# A nanobody against a putative tail fiber assembly protein

A surface that mixes aromatic rings with acidic side chains poses a double problem: a binder must cover the nonpolar patches without stranding the charges beside them. A putative tail fiber assembly protein from Enterobacterales presents such a surface, formed by a helix and the loops that flank it.

The target, which may be one domain of the protein: MVRSQKCELMKTPFTSAQWQQQAGYEKQHLMGVAKEHIASLQYAVDLKMATDEEQAALAEWKKYCVLLNRVDCSAAPDIQWPELPS

The starting nanobody: QVQLQESGGGLVQAGGSLRLSCAASGRTDSTSFMGWFRQAPGKEREFVATINWFLGLPYYTDSVKGRFTISRDNAKNTVYLQMNSLKPDDTAVYYCAAMRYPRRDIDEAEAYDYWGQGTQVTVSS

Co-folded model of the target and the binder:
Amino acid sequence: MVRSQKCELMKTPFTSAQWQQQAGYEKQHLMGVAKEHIASLQYAVDLKMATDEEQAALAEWKKYCVLLNRVDCSAAPDIQWPELPS
Amino acid sequence: QVQLQESGGGLVQAGGSLRLSCAASGRTDSTSFMGWFRQAPGKEREFVATINWFLGLPYYTDSVKGRFTISRDNAKNTVYLQMNSLKPDDTAVYYCAAMRYPRRDIDEAEAYDYWGQGTQVTVSS
Repeated sequence: MVRSQKCELMKTPFTSAQWQQQAGYEKQHLMGVAKEHIASLQYAVDLKMATDEEQAALAEWKKYCVLLNRVDCSAAPDIQWPELPS
Repeated sequence: QVQLQESGGGLVQAGGSLRLSCAASGRTDSTSFMGWFRQAPGKEREFVATINWFLGLPYYTDSVKGRFTISRDNAKNTVYLQMNSLKPDDTAVYYCAAMRYPRRDIDEAEAYDYWGQGTQVTVSS
């Protein structure tokens, strides 16, 4: 009896290259999201108009960007993605 | 965080077709897969189909291959399930599900973080 193909593929239908490509697109997308948030908050901080909440949000988005940039897409799909700021 | 809204369910005769839609709203920025599970009365929820969001690559359970087609519209944050050649065995509540970050087990419900409320599909003989 032939064994299930799912067992031989480690329960994944995609190649290592496809997983890495998907991770690359996701990283690029999330970097863009972070940059948009940072750009809008940075004006408020630079002009000394930011609320405490906006200052904290800017710091969180900058931290997110640093962590996201360190994501190694060659490890896909076994990547520990940083959490999006709230 | 992410809200999923299914539509398109209904009653159809065997051999007929239906098209399900699932629109995502909220914080959809990290969605990596969106797909469909179904649950018939007295049975466990089972995987139907999913689509890799960025690559557009679909994956199907064996019993629906050749009959169902999953597709996506990135601009609308919407996934579709075109169901052709429907059989009474396809009768179930169909649930839309979304996965935040990619994981290997794309056919396991535990890998999906967000769920819709379900839409009933009934296939009569």

All structures and outcomes here come from computation, not from measurement. Residues are numbered sequentially along each chain, without an antibody numbering scheme. Each step makes replacements in the nanobody, chiefly in its binding loops CDR1, CDR2 and CDR3, and is compared with the parent sequence, the best design up to that point.

## The binding loops and the target's C-terminal segment

The first step, T31I/A109P, changes a CDR1 threonine and a CDR3 alanine, neither in steady contact with the target. The result is a predicted gain, and both replacements enter the parent sequence. Binder Ile31 only grazes target Glu26 and Pro109 makes no lasting contact, so the contacts explain little. Proline may stiffen CDR3, but the two effects cannot be separated.

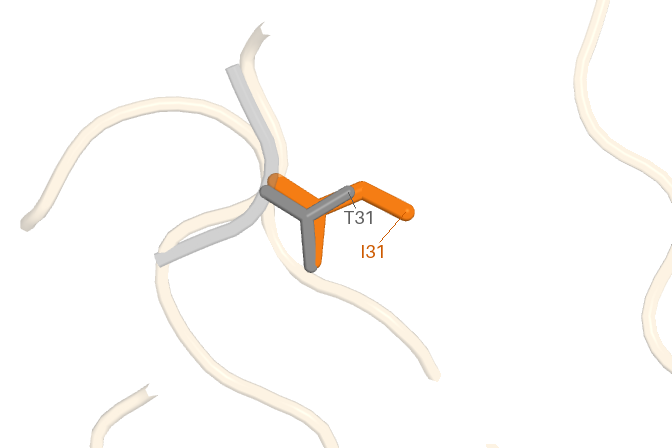
T31I, with no target residue near enough to draw; close-ups show the old side chain in gray, the new in orange and target residues in blue. These views use one predicted model apiece and draw its polar contacts as dashes; the text follows the consensus of the predictions, so the two can differ.

R100M/Y101W alters adjacent CDR3 residues. Arg100 forms a salt bridge with target Glu83, while Tyr101 lies against target Leu30 and Trp81 and hydrogen-bonds to the backbone of Pro82. The pair is predicted to destabilize the complex, and no reliable binding geometry emerges. Methionine cannot pair with a carboxylate, and tryptophan is bulkier than tyrosine and lacks its hydroxyl, so either could be responsible.

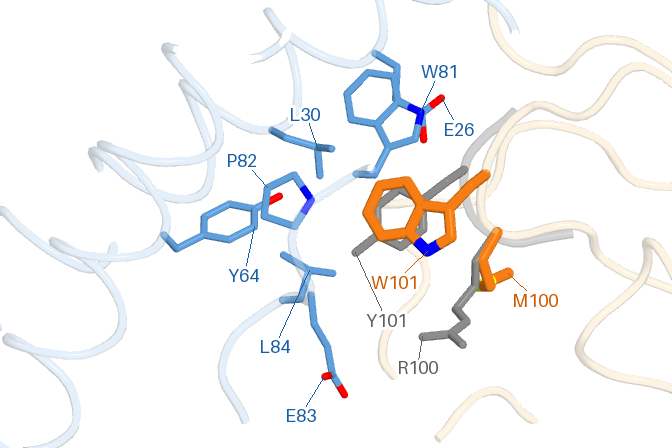
R100M/Y101W, with target residues including Leu30, Trp81, Pro82 and Glu83.

In R27I/N52Y, the outgoing arginine hydrogen-bonds to the backbone of target Pro85, and the asparagine brushes target Gln22. A large predicted loss follows, and the nanobody cannot be placed with confidence. Crowding by the tyrosine ring is a possible cause, as is the removal of a hydrogen-bond donor.

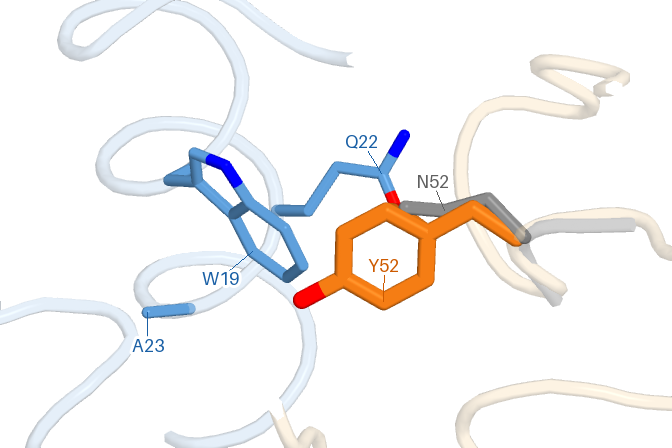
N52Y beside target Trp19, Gln22 and Ala23.

## CDR2, the helix face and the acidic rim

W53R replaces a CDR2 tryptophan that has no steady partner on the target. The modelled interface improves, and Arg53 is carried forward. It touches target His29 only lightly, while binder Leu55 loses contact with target Gln18 and binder Pro102 with target Gln22. These changes do not account for the gain, which may come from removing a large, unused nonpolar ring.

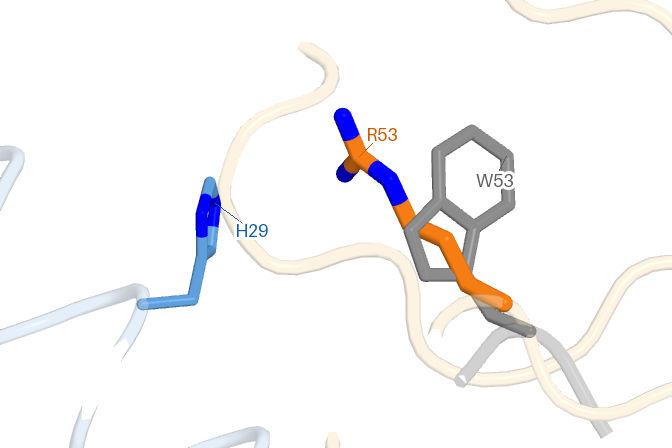
W53R beside target His29.

R53D/I106V reverses the charge next to target His29 and shortens a CDR3 isoleucine that rests on target Pro13 and Phe14. The prediction is essentially unchanged, so the parent sequence stays. Asp53 hydrogen-bonds to target Gln22 but sits near the like charge of Glu26. Val106 meets target Pro13 and Trp19, and binder Pro102 regains target Gln22. Favorable and unfavorable effects may cancel.

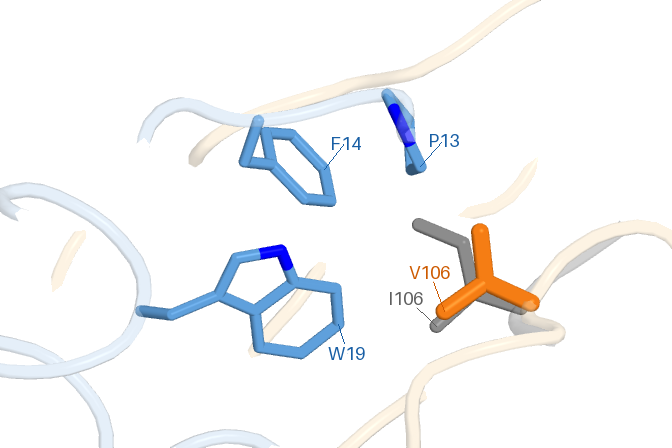
I106V with target Pro13, Phe14 and Trp19.

Binder Pro58, at the edge of contact with target Phe14, is changed by P58T. The variant is level with the parent by the score and is not kept. Threonine is just as peripheral, which probably explains the tolerance, although binder Pro102 again reaches target Gln22.

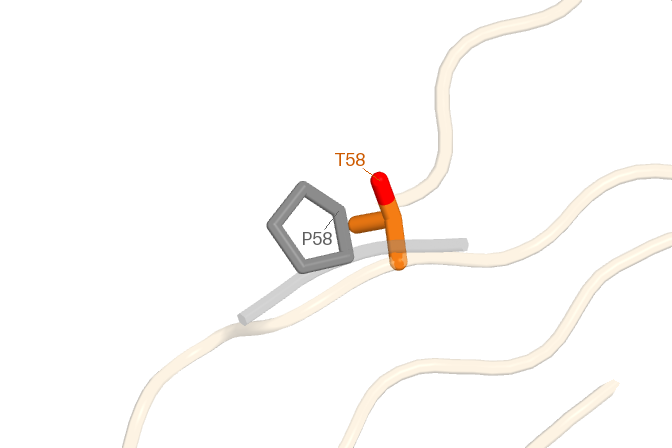
P58T, with no target residue close enough to be shown.

R104N acts on a CDR3 arginine that leans on target Pro77 and forms a salt bridge with Asp78. This variant is predicted to bind more weakly. Asn104 keeps the Pro77 contact but loses the ion pair, suggesting that the position needs arginine's charge and reach.

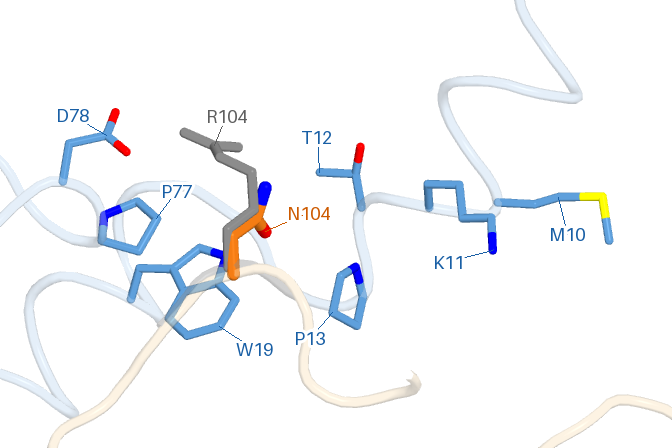
R104N among target residues including Pro13, Trp19, Pro77 and Asp78.

R53K exchanges the arginine that skims target His29 for another cation. There is no appreciable predicted change, and arginine stays. Lys53 has no steady contact, so the earlier gain at this position is unlikely to depend on a specific arginine interaction.

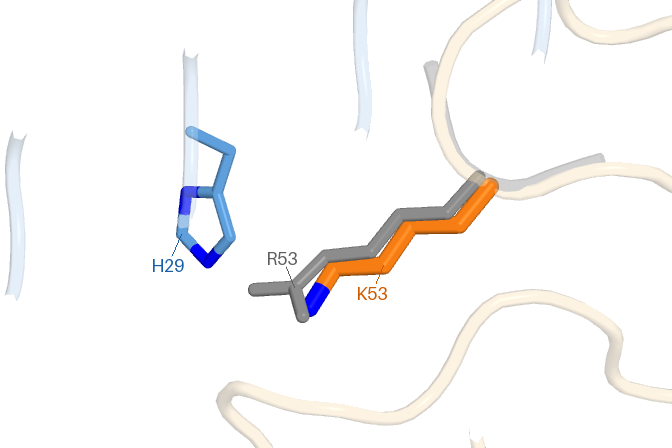
R53K near target His29.

## The surface around target Trp19

P102I replaces a CDR3 proline lying against target Glu26 and Trp81. It brings a large predicted gain and joins the parent sequence. Ile102 fits against target Trp19, Gln22, Ala23 and Pro77, and its backbone hydrogen-bonds to Glu26. The branched side chain probably fills a hollow between helix and loop. Unlike proline, isoleucine also has a backbone NH to offer a carboxylate, so one replacement may serve both the nonpolar and the charged parts of this site.

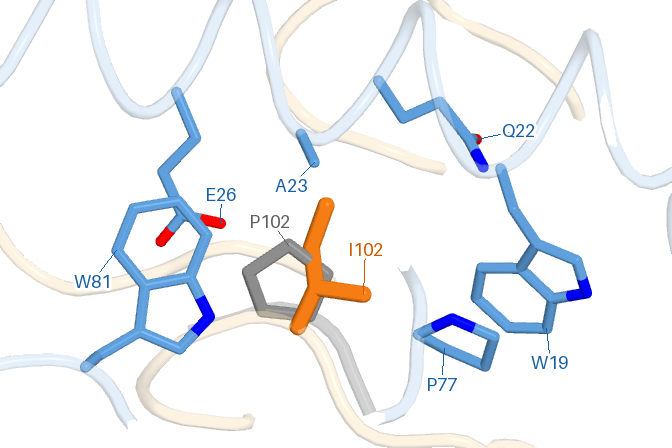
P102I with target Trp19, Gln22, Ala23, Glu26, Pro77 and Trp81.

Nearby, binder Phe33 meets target Phe14 and Trp19, and the next step is F33N. The modelled interface deteriorates sharply. Asn33 holds no steady contact, and binder Tyr101 shifts from target Glu83 toward Glu26. A small polar amide presumably leaves the target's aromatic rings uncovered.

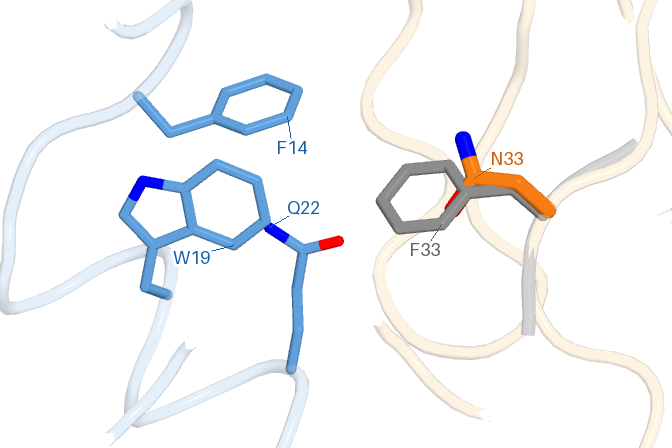
F33N with target Phe14, Trp19 and Gln22.

## From the helix to the target's tail

P58L/Y101N pairs the proline bordering target Phe14 with the tyrosine that now contacts target Leu30, Trp81 and Glu83 and hydrogen-bonds to the backbone of Leu84. The variant is inferior by the score. Leu58 remains marginal, while Asn101 keeps Trp81 and hydrogen-bonds to target Glu26 but gives up the tyrosine's other partners. Since position 58 tolerates threonine, the missing ring is the likelier cause.

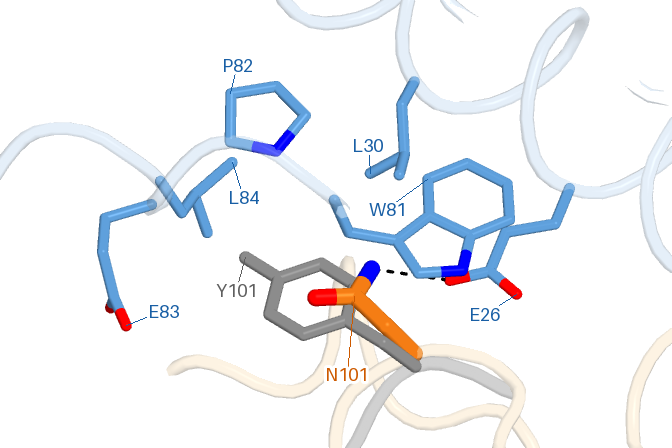
Y101N with target residues including Glu26, Leu30, Trp81 and Leu84.

D29K/R104I alters two charges. Binder Asp29 touches target Val33 and hydrogen-bonds through its backbone to target His29, and binder Arg104 engages target Pro77 and Asp78. Together the replacements are predicted to destabilize the complex severely. Lys29 preserves the aspartate's contacts and adds a hydrogen bond to target His37, while Ile104 retains only Pro77. The broken salt bridge probably contributes, as with R104N, but the contacts do not explain why this loss is larger.

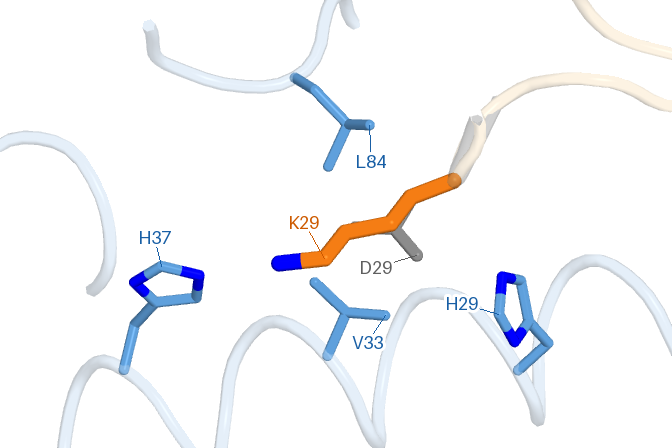
D29K with target His29, Val33, His37 and Leu84.

F33L/I102T changes the phenylalanine on target Phe14 and Trp19 and the isoleucine set among target Trp19, Gln22, Ala23 and Pro77. Weaker binding is predicted. Leu33 makes no steady contact, and binder Leu57 leaves target Gln22. Thr102 keeps the backbone bond and adds hydrogen bonds to target Gln22 and Glu26, but no longer reaches Ala23 or Pro77. The new polar contacts apparently fail to repay the lost packing, though neither replacement can be blamed alone.

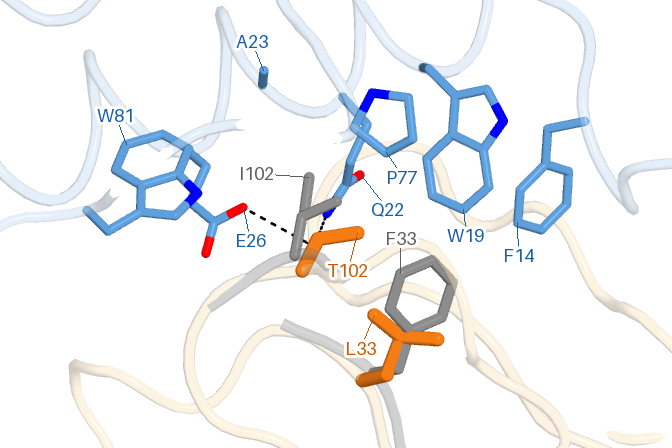
F33L/I102T with target residues including Phe14, Trp19, Gln22 and Glu26.

R27Q removes the arginine that hydrogen-bonds to the backbone of target Pro85. Predicted binding holds steady, and the parent is retained. Gln27 finds no lasting partner, so that bond seems dispensable. This casts suspicion on Tyr52 in the earlier R27I/N52Y, although isoleucine need not behave like glutamine.

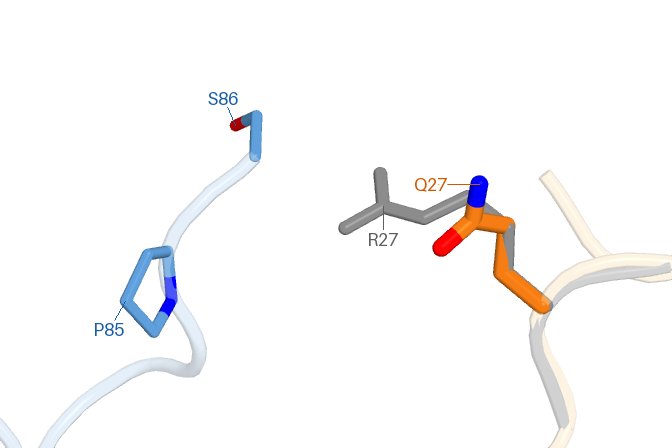
R27Q beside target Pro85 and Ser86.

S32H/Y101M replaces a serine in glancing contact with target Glu26 and the tyrosine spanning target Leu30, Trp81, Glu83 and Leu84. The predicted loss is large. His32 presses against Glu26 and hydrogen-bonds to it, Met101 keeps only Trp81, and binder Ile102 loses its backbone bond to Glu26. Losing the ring probably matters, and histidine may also compete for the glutamate.

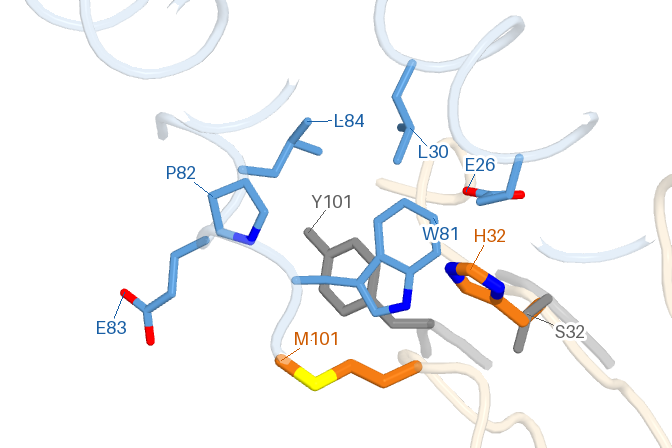
S32H/Y101M with target residues including Glu26, Leu30, Trp81 and Glu83.

## The helix face and the neighborhood of target Leu30

R53K/L55I revisits the arginine near target His29 and changes a leucine resting on target Gln21, Gln22 and Tyr25. The modelled interface neither improves nor deteriorates, so neither replacement is adopted. Lys53 again lacks a steady partner, and Ile55 reproduces the leucine's contacts, as might be expected of an isomer.

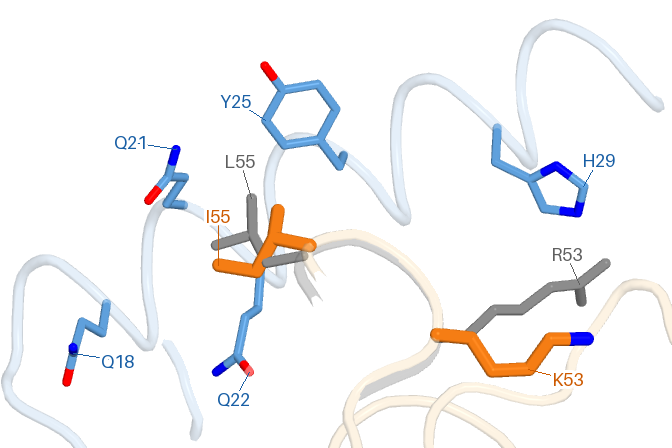
R53K/L55I with target Gln18, Gln21, Gln22, Tyr25 and His29.

S32H/P58F enlarges residues that lie just within reach of target Glu26 and Phe14, respectively. The result is about even by the score, and the parent stands. His32 again contacts and hydrogen-bonds to Glu26, while Phe58 stays peripheral. Binder Arg53 and Leu57 settle on target His29 and Trp19, but binder Phe33, Asn52 and Leu55 lose target Phe14, Gln22 and Gln21, respectively. Histidine is tolerated in this setting, which points toward Met101 as the main liability in S32H/Y101M.

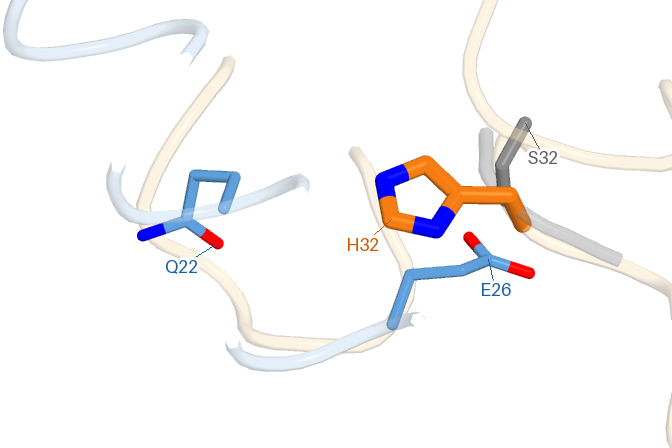
S32H beside target Gln22 and Glu26.

L55I alone tests the leucine on target Gln21, Gln22 and Tyr25. It is predicted to be neutral and is not carried forward. Isoleucine covers the same residues, suggesting that this patch accepts either branching pattern.

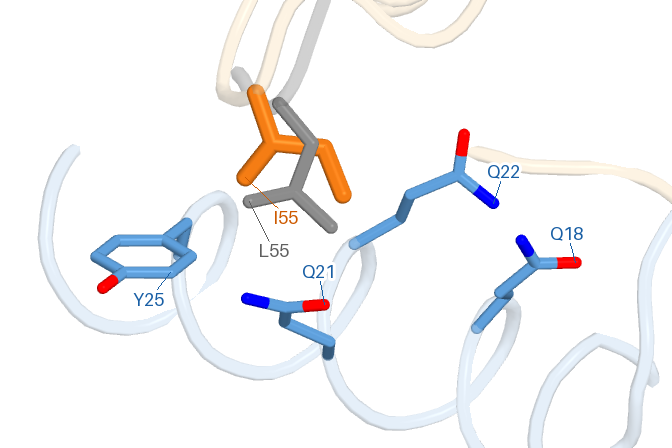
L55I with target Gln18, Gln21, Gln22 and Tyr25.

Y101L isolates the tyrosine that contacts target Leu30, Trp81 and Glu83 and bonds to the Leu84 backbone. The complex is predicted to be less stable. Like asparagine and methionine, leucine retains Trp81 but not the other partners. Hydrophobicity alone seems insufficient, and the site probably needs both the span of the ring and its hydroxyl.

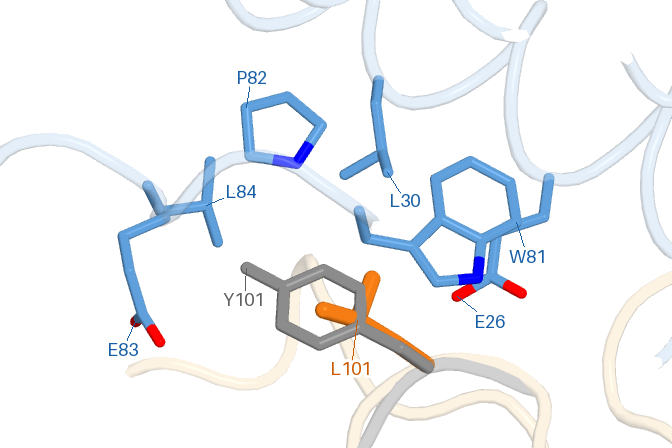
Y101L with target residues including Leu30, Trp81, Glu83 and Leu84.

## What the target asks of a binder

The best design carries T31I/W53R/P102I/A109P. It shows a large predicted gain over the start, and its interface is modelled with confidence.

Its sequence: QVQLQESGGGLVQAGGSLRLSCAASGRTDSISFMGWFRQAPGKEREFVATINRFLGLPYYTDSVKGRFTISRDNAKNTVYLQMNSLKPDDTAVYYCAAMRYIRRDIDEPEAYDYWGQGTQVTVSS

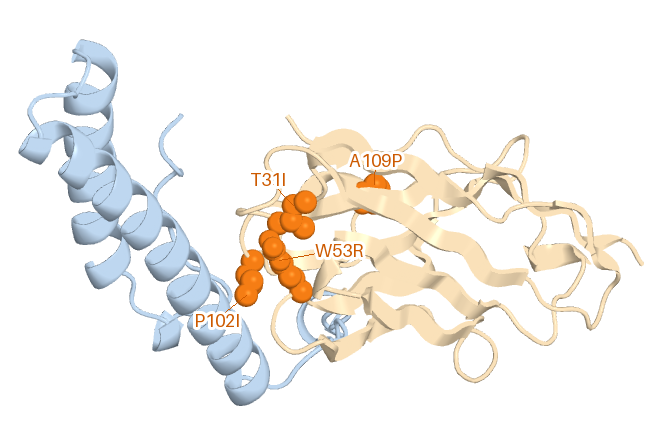
The final complex, with the target in pale blue, the binder in pale orange and side chains that differ from the start as orange spheres.

The predictions favor a nonpolar center with polar anchors. Binder position 102 does best with a branched hydrophobic side chain against target Trp19, Ala23 and Pro77, and a backbone free to bond to Glu26. Position 33 favors an aromatic ring against target Phe14 and Trp19, and position 101 a tyrosine reaching from target Leu30 to the C-terminal segment. Arginine at 104 complements target Asp78. Arg100 pairs similarly with target Glu83, although its contribution is never isolated.

Binder Phe54, Leu57 and Tyr59 add packing but are untested. Position 55 accepts leucine or isoleucine, 53 favors a charged side chain over tryptophan, 58 appears permissive, and 27 tolerates glutamine.

The predictions argue against shrinking Phe33, replacing Tyr101, removing the charge at 104 and, less certainly, adding bulk at 52. In these models, no variant that trades central packing for extra hydrogen bonds comes out ahead.